Student: The target is small ubiquitin-related modifier, or SUMO: MSDQEAKPSTEDLGDKKEGEYIKLKVIGQDSSEIHFKVKMTTHLKKLKESYCQRQGVPMNSLRFLFEGQRIADNHTPKELGMEEEDVIEVYQEQTGGHSTF

The starting design is a 77-residue minibinder: PSEELRKILRKELEEAIDYILNISLAYDIDPKEDVKIMVRIRKAVDKYSDEDLEKLYKKWEKYREIIIKKYKEAVAQ

Backbone model:
């Protein structure tokens, strides 16, 4: 008995694992464009934290949108249907209850 | 002119910051201290006199080699 569990052709590369990482473009209001490579299963909190570290601002000072929808910390690119070269837009978070002259 | 050196320094800082952030995302490394230092330098680039800017750039080049080597070694694991 050969224990070759049917290795269905190794060269049968669906190649689907090339999509293990995708590049996302994070665009700020100053038109800056920052690129991040993330796994389809990465919690996007990590991308948001990385961007805030890069800008030198607190995590709560920015909001991140994909196709007009706010990205939550536990979202993943897979859940949101993100693909290579997709765009995330960044905006200042509004300070609650505060009014300025 | 010193404007060209400021552009080079800003570009190299931005590239290095983006490099380590992406490595850190991919390999679960905490880049907070390294990025904080580079962000501080980036904020200071426009405030340095021309004379001090050359000194800053030489220090940055040395630091950049150390940081890039650190993260390349982390990836090579």
């Amino acid at each position: 008995m050969s224990d070759q569990e049917a290795k269905p052709s190794t060269e049968d590369l669906g190649d689907k694992k090339e999509g293990e990482y995708i590049k996302l473009k994070v665009i700020g209001q100053d038109s800056s464009e920052i690129h991040f490579k993330v796994k389809m299963t990465t919690h996007l909190k990590k991308l948001k934290e990385s961007y805030c570290q890069r800008q030198g601002v607190p995590m709560n000072s920015l909001r991140f949108l994909f196709e007009g929808q706010r990205i939550a910390d536990n979202h993943t690119p897979k859940e949101l249907g993100m693909e290579e070269e997709d765009v995330i837009e960044v905006y200042q978070e509004q300070t609650g209850g505060h009014s300025t002259f | 002119p010193s404007e060209e050196l400021r552009k080079i320094l800003r570009k190299e800082l931005e590239e290095a910051i983006d490099y380590i952030l992406n490595i850190s995302l991919a390999y679960d490394i905490d880049p907070k201290e390294d990025v904080k230092i580079m962000v501080r330098i980036r904020k200071a680039v426009d405030k340095y006199s021309d004379e001090d800017l050359e000194k800053l750039y030489k220090k940055w080049e040395k630091y950049r080699e150390i940081i890039i080597k650190k993260y390349k070694e982390a990836v090579a694991q």

How does it sit?

Tutor: The structures and binding effects here are all computed rather than measured, and may be mistaken. The binder's first helix lies against a strand and a helix of the target. Its Leu21 and Leu25 cover target Phe36, and its Asn22 hydrogen-bonds to the strand's backbone. Binder Glu14, Ile17 and Asp18 gather around target Arg54, joined by Val39 and Arg42 from the second helix. We'll compare each mutant with the template, the best design so far.

Student: Binder Glu14 forms a salt bridge with target Arg54, and Leu21 rests against target Phe36, Ser50 and Arg54. Is Glu14Gln/Leu21Asn a gain-of-affinity change?

Tutor: No, predicted affinity falls sharply, and no reliable pose emerges. Losing a charge and putting a polar group against an aromatic ring could both contribute.

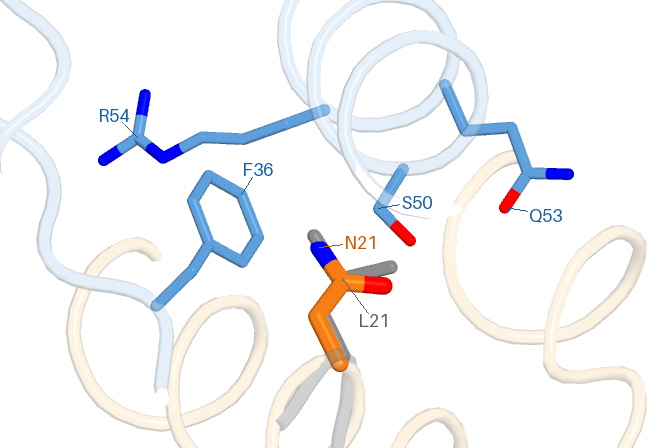
Leu21Asn, overlaid on the template's pose near target Phe36, Ser50 and Arg54, with the old side chain gray, the new one orange and target residues blue. Throughout, dashed lines are the polar contacts of just the one model drawn; the text goes by what most predictions agree on, which may be fewer bonds.

Student: In the binder's second helix, Lys36 has no lasting target contact and Lys43 grazes target Gly56. Does Lys36Arg/Lys43Tyr damage the interface?

Tutor: Yes, predicted binding suffers badly. The mutant can't be placed with confidence, which those sparse contacts don't explain.

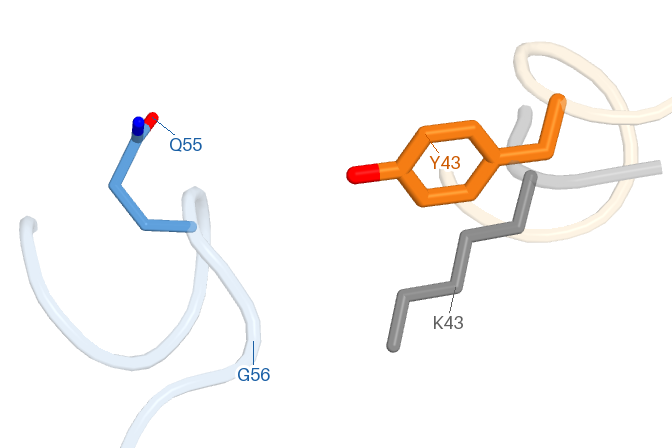
Lys43Tyr beside target Gln55 and Gly56.

Student: Binder Asp18 pairs with target Arg54, and Ala26 lies against target Tyr21. Does Asp18Tyr/Ala26Val bind more tightly than the template?

Tutor: No, modelled binding is far weaker, and the pose is uncertain. The lost salt bridge may matter, as may valine's poorer fit in a helix.

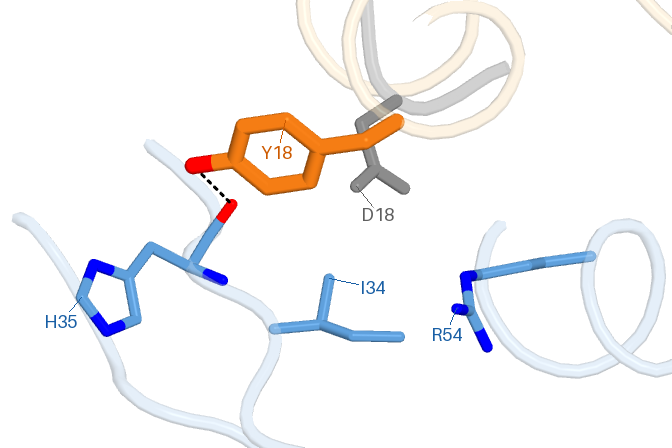
Asp18Tyr with target Ile34, His35 and Arg54.

Student: Binder Asn22 touches target Phe36 and bonds to the backbone of His35 and Lys37. Binder Arg42 bonds to target Arg54's backbone, despite their like charges. Does Asn22Asp/Arg42Lys give the target a stronger partner?

Tutor: No, a much weaker one is predicted, without a dependable pose. Aspartate lacks asparagine's hydrogen-bond donor and lysine is shorter than arginine, so either could break a link to the backbone.

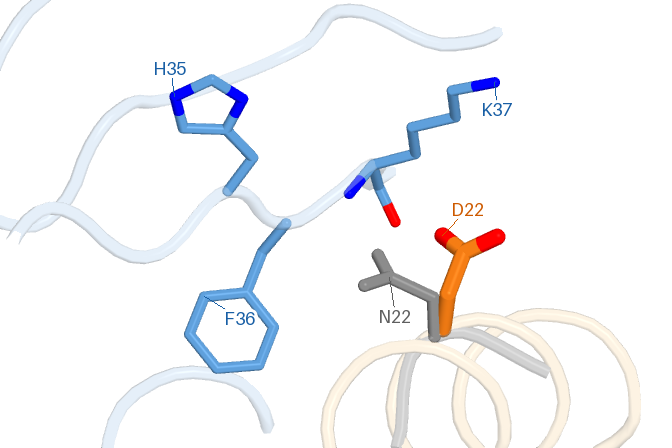
Asn22Asp, overlaid on the template's pose beside target His35, Phe36 and Lys37.

Student: Binder Leu25 nestles against target Phe36, Lys46 and Ser50, while Glu14 pairs with target Arg54. Does Glu14Leu/Leu25Lys gain affinity?

Tutor: No, computed affinity drops steeply, and the placement is unresolved. Besides the loss of an acid, lysine would plausibly bring charge onto a hydrophobic patch, close to the target's own Lys46.

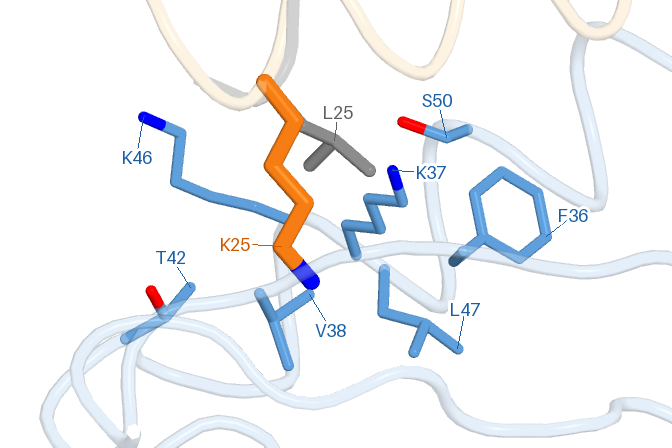
Leu25Lys, overlaid on the template's pose near target Phe36, Lys46 and Ser50.

Student: Binder Pro31, in a loop, just brushes target Gln53. Does Glu14Phe/Pro31Ala, which also replaces that partner of target Arg54, harm the interface?

Tutor: Yes, binding is expected to suffer greatly. There is no trustworthy pose, so a bulky ring near the arginine or a looser loop are only possible causes.

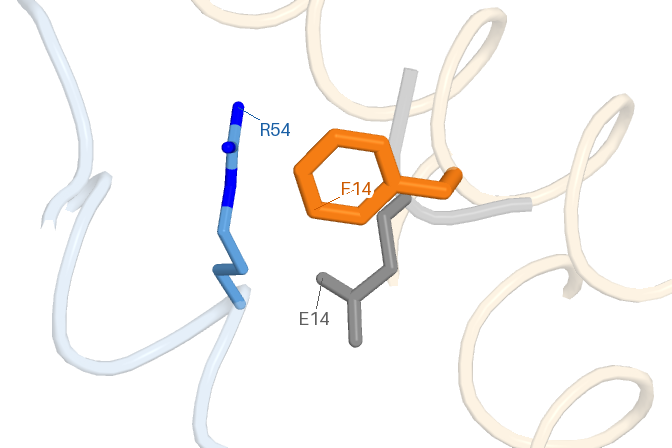
Glu14Phe beside target Arg54.

Student: Binder Ala26 meets target Tyr21, and Lys43 skims target Gly56. Does Ala26Ser/Lys43Tyr bind more tightly?

Tutor: No, predicted binding is much weaker, with no settled pose. Both mutants carrying Lys43Tyr fare badly, which casts suspicion on it, though neither isolates it.

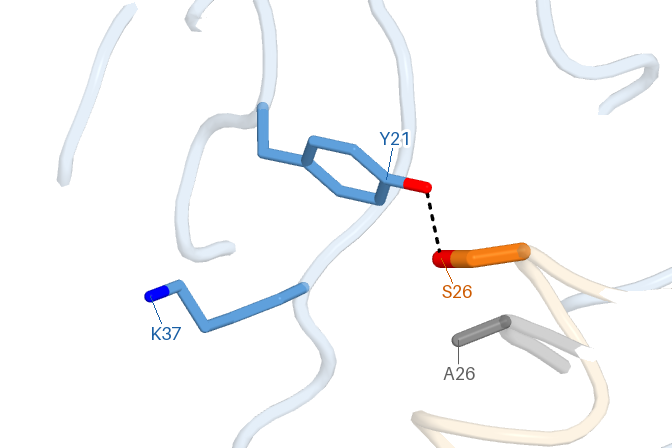
Ala26Ser with target Tyr21 and Lys37.

Student: Ala26Gln/Lys59Ser changes the same alanine against target Tyr21, plus a lysine in the binder's third helix with no stable contact. Is this a stronger partner?

Tutor: Yes, it is predicted to be stronger, and it becomes the template. Gln26 still lies against target Tyr21 and adds a backbone hydrogen bond with it. A longer polar side chain may suit this strand, although Lys59Ser could share the credit.

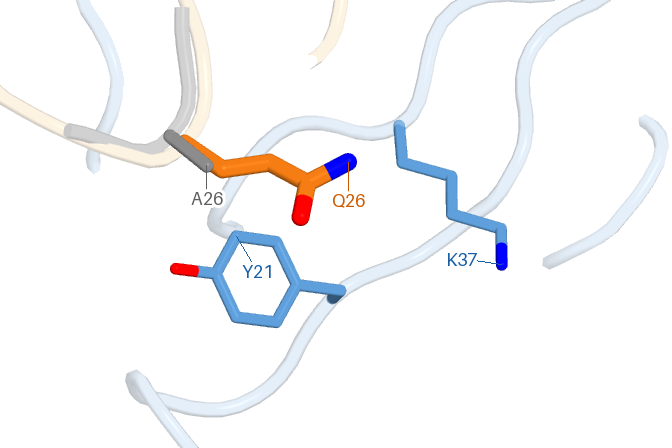
Ala26Gln with target Tyr21 and Lys37.

Student: Binder Ile17 leans on target Arg54, and Pro31 grazes target Gln53. Does Ile17Gln/Pro31Gly raise affinity?

Tutor: No, it greatly reduces predicted affinity. Gln17 hardly reaches the arginine, and Gly31 has no lasting contact. Isoleucine probably supports the arginine's hydrocarbon stem better, and glycine may slacken the loop.

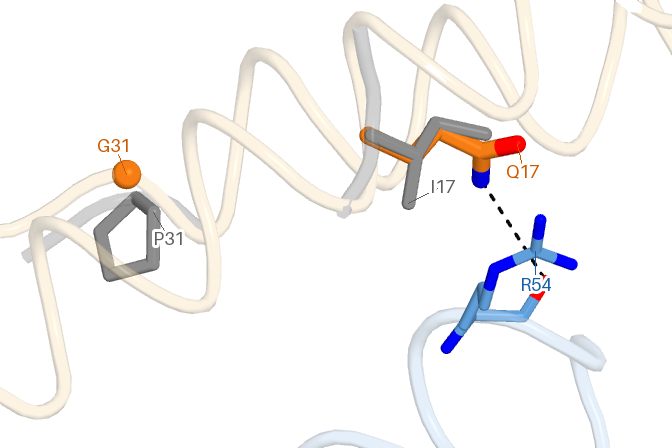
Ile17Gln/Pro31Gly near target Arg54, with the template overlaid on the mutant's pose.

Student: Binder Leu25 contacts target Phe36, Lys46 and Ser50, and Tyr27, in the binder's loop, brushes target Glu18. Does Leu25Ile/Tyr27Phe damage the interface?

Tutor: Yes, severely, according to the prediction. Ile25 keeps target Phe36 and Ser50 but loses Lys46, and Phe27 makes no regular contact. Binder Arg42 also loses its backbone bond to target Arg54, along with their close approach of like charges. Side-chain shape may matter here as well as hydrophobicity.

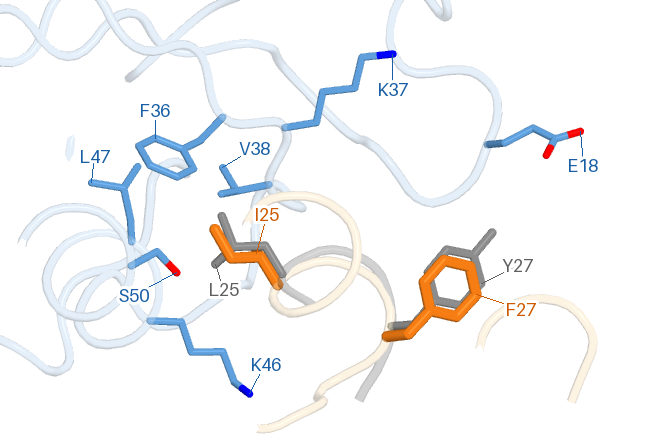
Leu25Ile/Tyr27Phe with target Glu18, Phe36, Lys46 and Ser50.

Student: Leu25Ile/Val35Glu changes that leucine over target Phe36 and a second-helix valine resting on target Gln53. Is binding tighter?

Tutor: No, it is computed to be far weaker, with no convincing pose. Leu25Ile is again suspect, but replacing valine's nonpolar contact with a charge could also hurt.

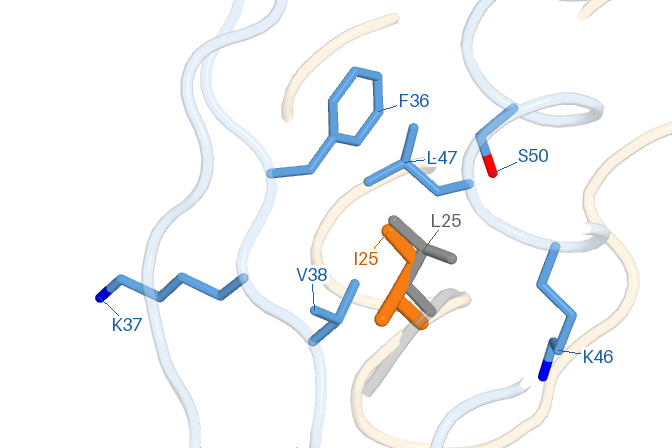
Leu25Ile, overlaid on the template's pose near target Phe36, Lys46 and Ser50.

Student: Binder Leu21 and Leu25 both touch target Phe36 and Ser50. Could you tell me whether Leu21Tyr/Leu25Arg makes a stronger partner?

Tutor: No, a far weaker one is expected, and its position is uncertain. A large ring and a long charged chain probably fit poorly on the patch the leucines cover.

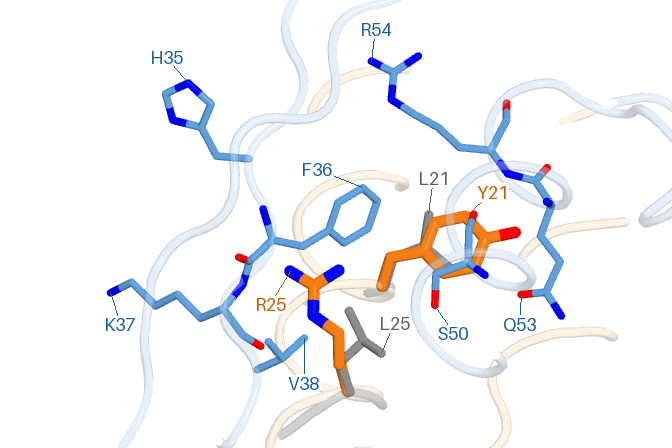
Leu21Tyr/Leu25Arg, overlaid on the template's pose near target Phe36, Ser50 and Arg54.

Student: In the binder's first helix, Lys7 has no persistent contact, and Glu14 has its salt bridge to target Arg54. Is Lys7Ala/Glu14Asn a gain-of-affinity change?

Tutor: Yes, predicted affinity improves, and this is the new template. Asn14 lies against the arginine, while Ala7 has no regular partner. That salt bridge thus seems dispensable, perhaps because binder Asp18 supplies another. The contacts don't explain the gain or say which swap earns it.

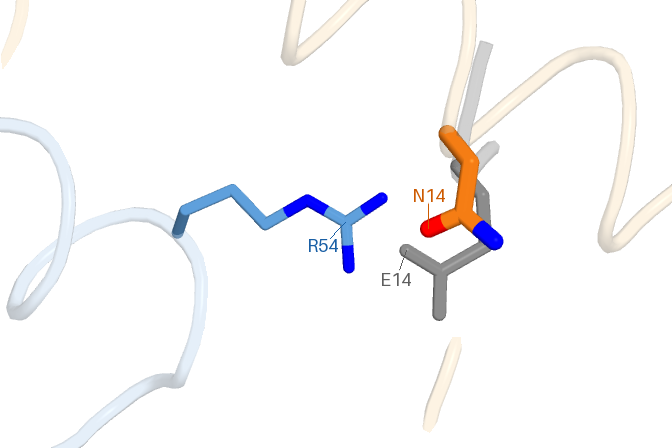
Glu14Asn beside target Arg54.

Student: Binder Asn14 now rests on target Arg54, and Val39 lightly touches target Gln53, Arg54 and Gly56. Does Asn14Glu/Val39Ala hurt the interface?

Tutor: Yes, modelled binding suffers heavily, leaving no reliable pose. Earlier templates sit well with Glu14, so trimming the valine may be the larger problem, but the swaps aren't separated.

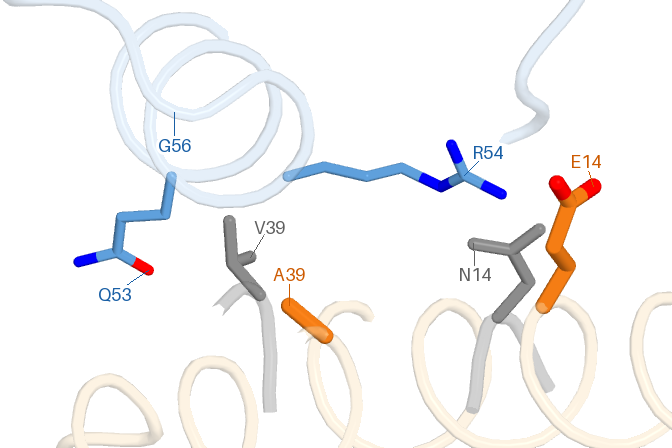
Asn14Glu/Val39Ala with target Gln53, Arg54 and Gly56.

Student: Binder Ile17 and Leu21 both press on target Arg54, and the leucine also meets target Phe36 and Ser50. Does Ile17Val/Leu21Phe bind more tightly?

Tutor: No, much weaker binding is predicted, and the pose is unclear. Both swaps stay hydrophobic, but valine may leave a gap and phenylalanine may crowd the site.

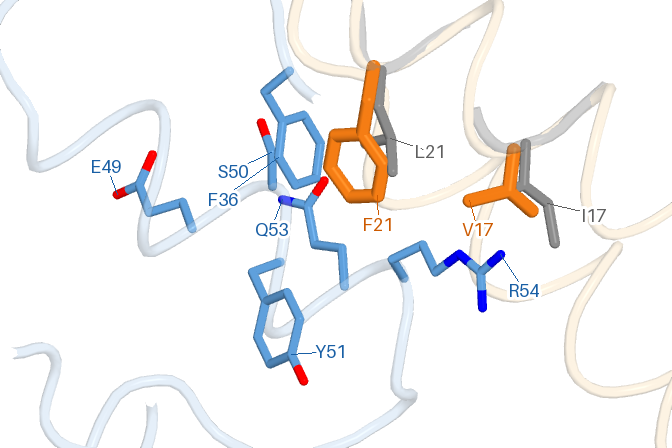
Ile17Val/Leu21Phe, overlaid on the template's pose near target Phe36, Ser50 and Arg54.

Student: Binder Pro31 skims target Gln53, and Ile66, in the binder's third helix, has no stable target contact. Does Pro31Val/Ile66Tyr give the target a stronger partner?

Tutor: Yes, a stronger one by prediction, so both swaps are kept. Neither new residue holds a contact with the target, but the pose shifts and binder Gln26 regains its backbone hydrogen bond with target Tyr21, which had lapsed in the template. The effect may be indirect, through how the helices settle.

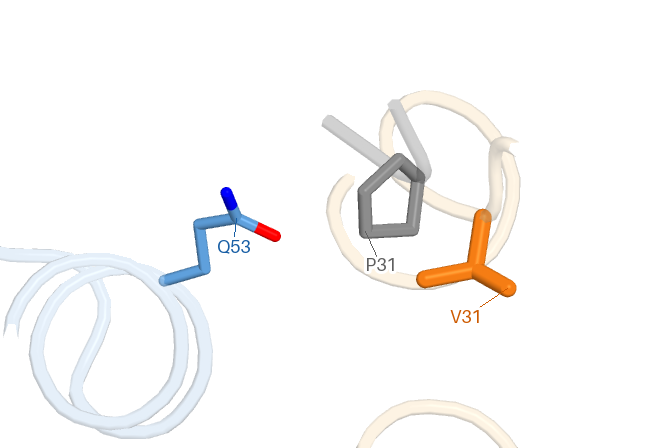
Pro31Val near target Gln53.

Student: Which design is best overall?

Tutor: That one, carrying Lys7Ala/Glu14Asn/Ala26Gln/Pro31Val/Lys59Ser/Ile66Tyr. It is predicted to bind far better than the start, with a confidently modelled interface. Its sequence is: PSEELRAILRKELNEAIDYILNISLQYDIDVKEDVKIMVRIRKAVDKYSDEDLEKLYKSWEKYREYIIKKYKEAVAQ

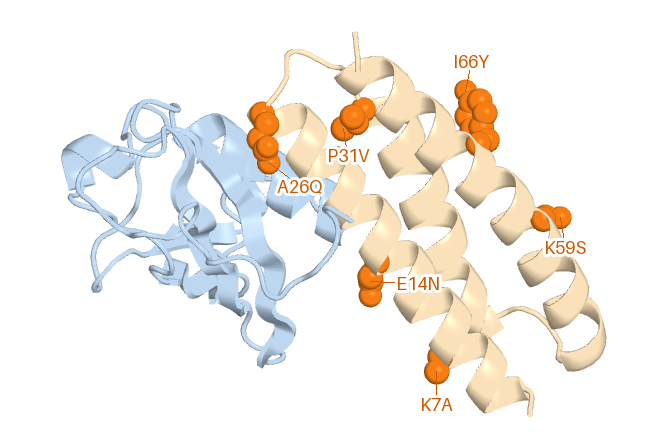
The final complex, with the target pale blue, the binder pale orange and side chains that differ from the start as orange spheres.

Student: So what does this target want from a binder?

Tutor: The predictions favor leucines at binder positions 21 and 25, covering target Phe36 and Ser50. Along the target's strands they favor neutral amides: Asn22 bonding to the backbone of target His35 and Lys37, and Gln26 against target Tyr21 and Lys37. Around target Arg54 they favor an acid at 18, isoleucine at 17, a compact asparagine at 14 and Arg42 reaching the backbone, with binder Val35 on neighboring target Gln53.

They disfavor mutants that put polar, charged, aromatic or beta-branched residues in place of the central leucines, alter the backbone-bonding pair Asn22 and Arg42, or replace Ile17, Asp18 or Val39. Since the swaps come in pairs, each single-position preference remains an inference.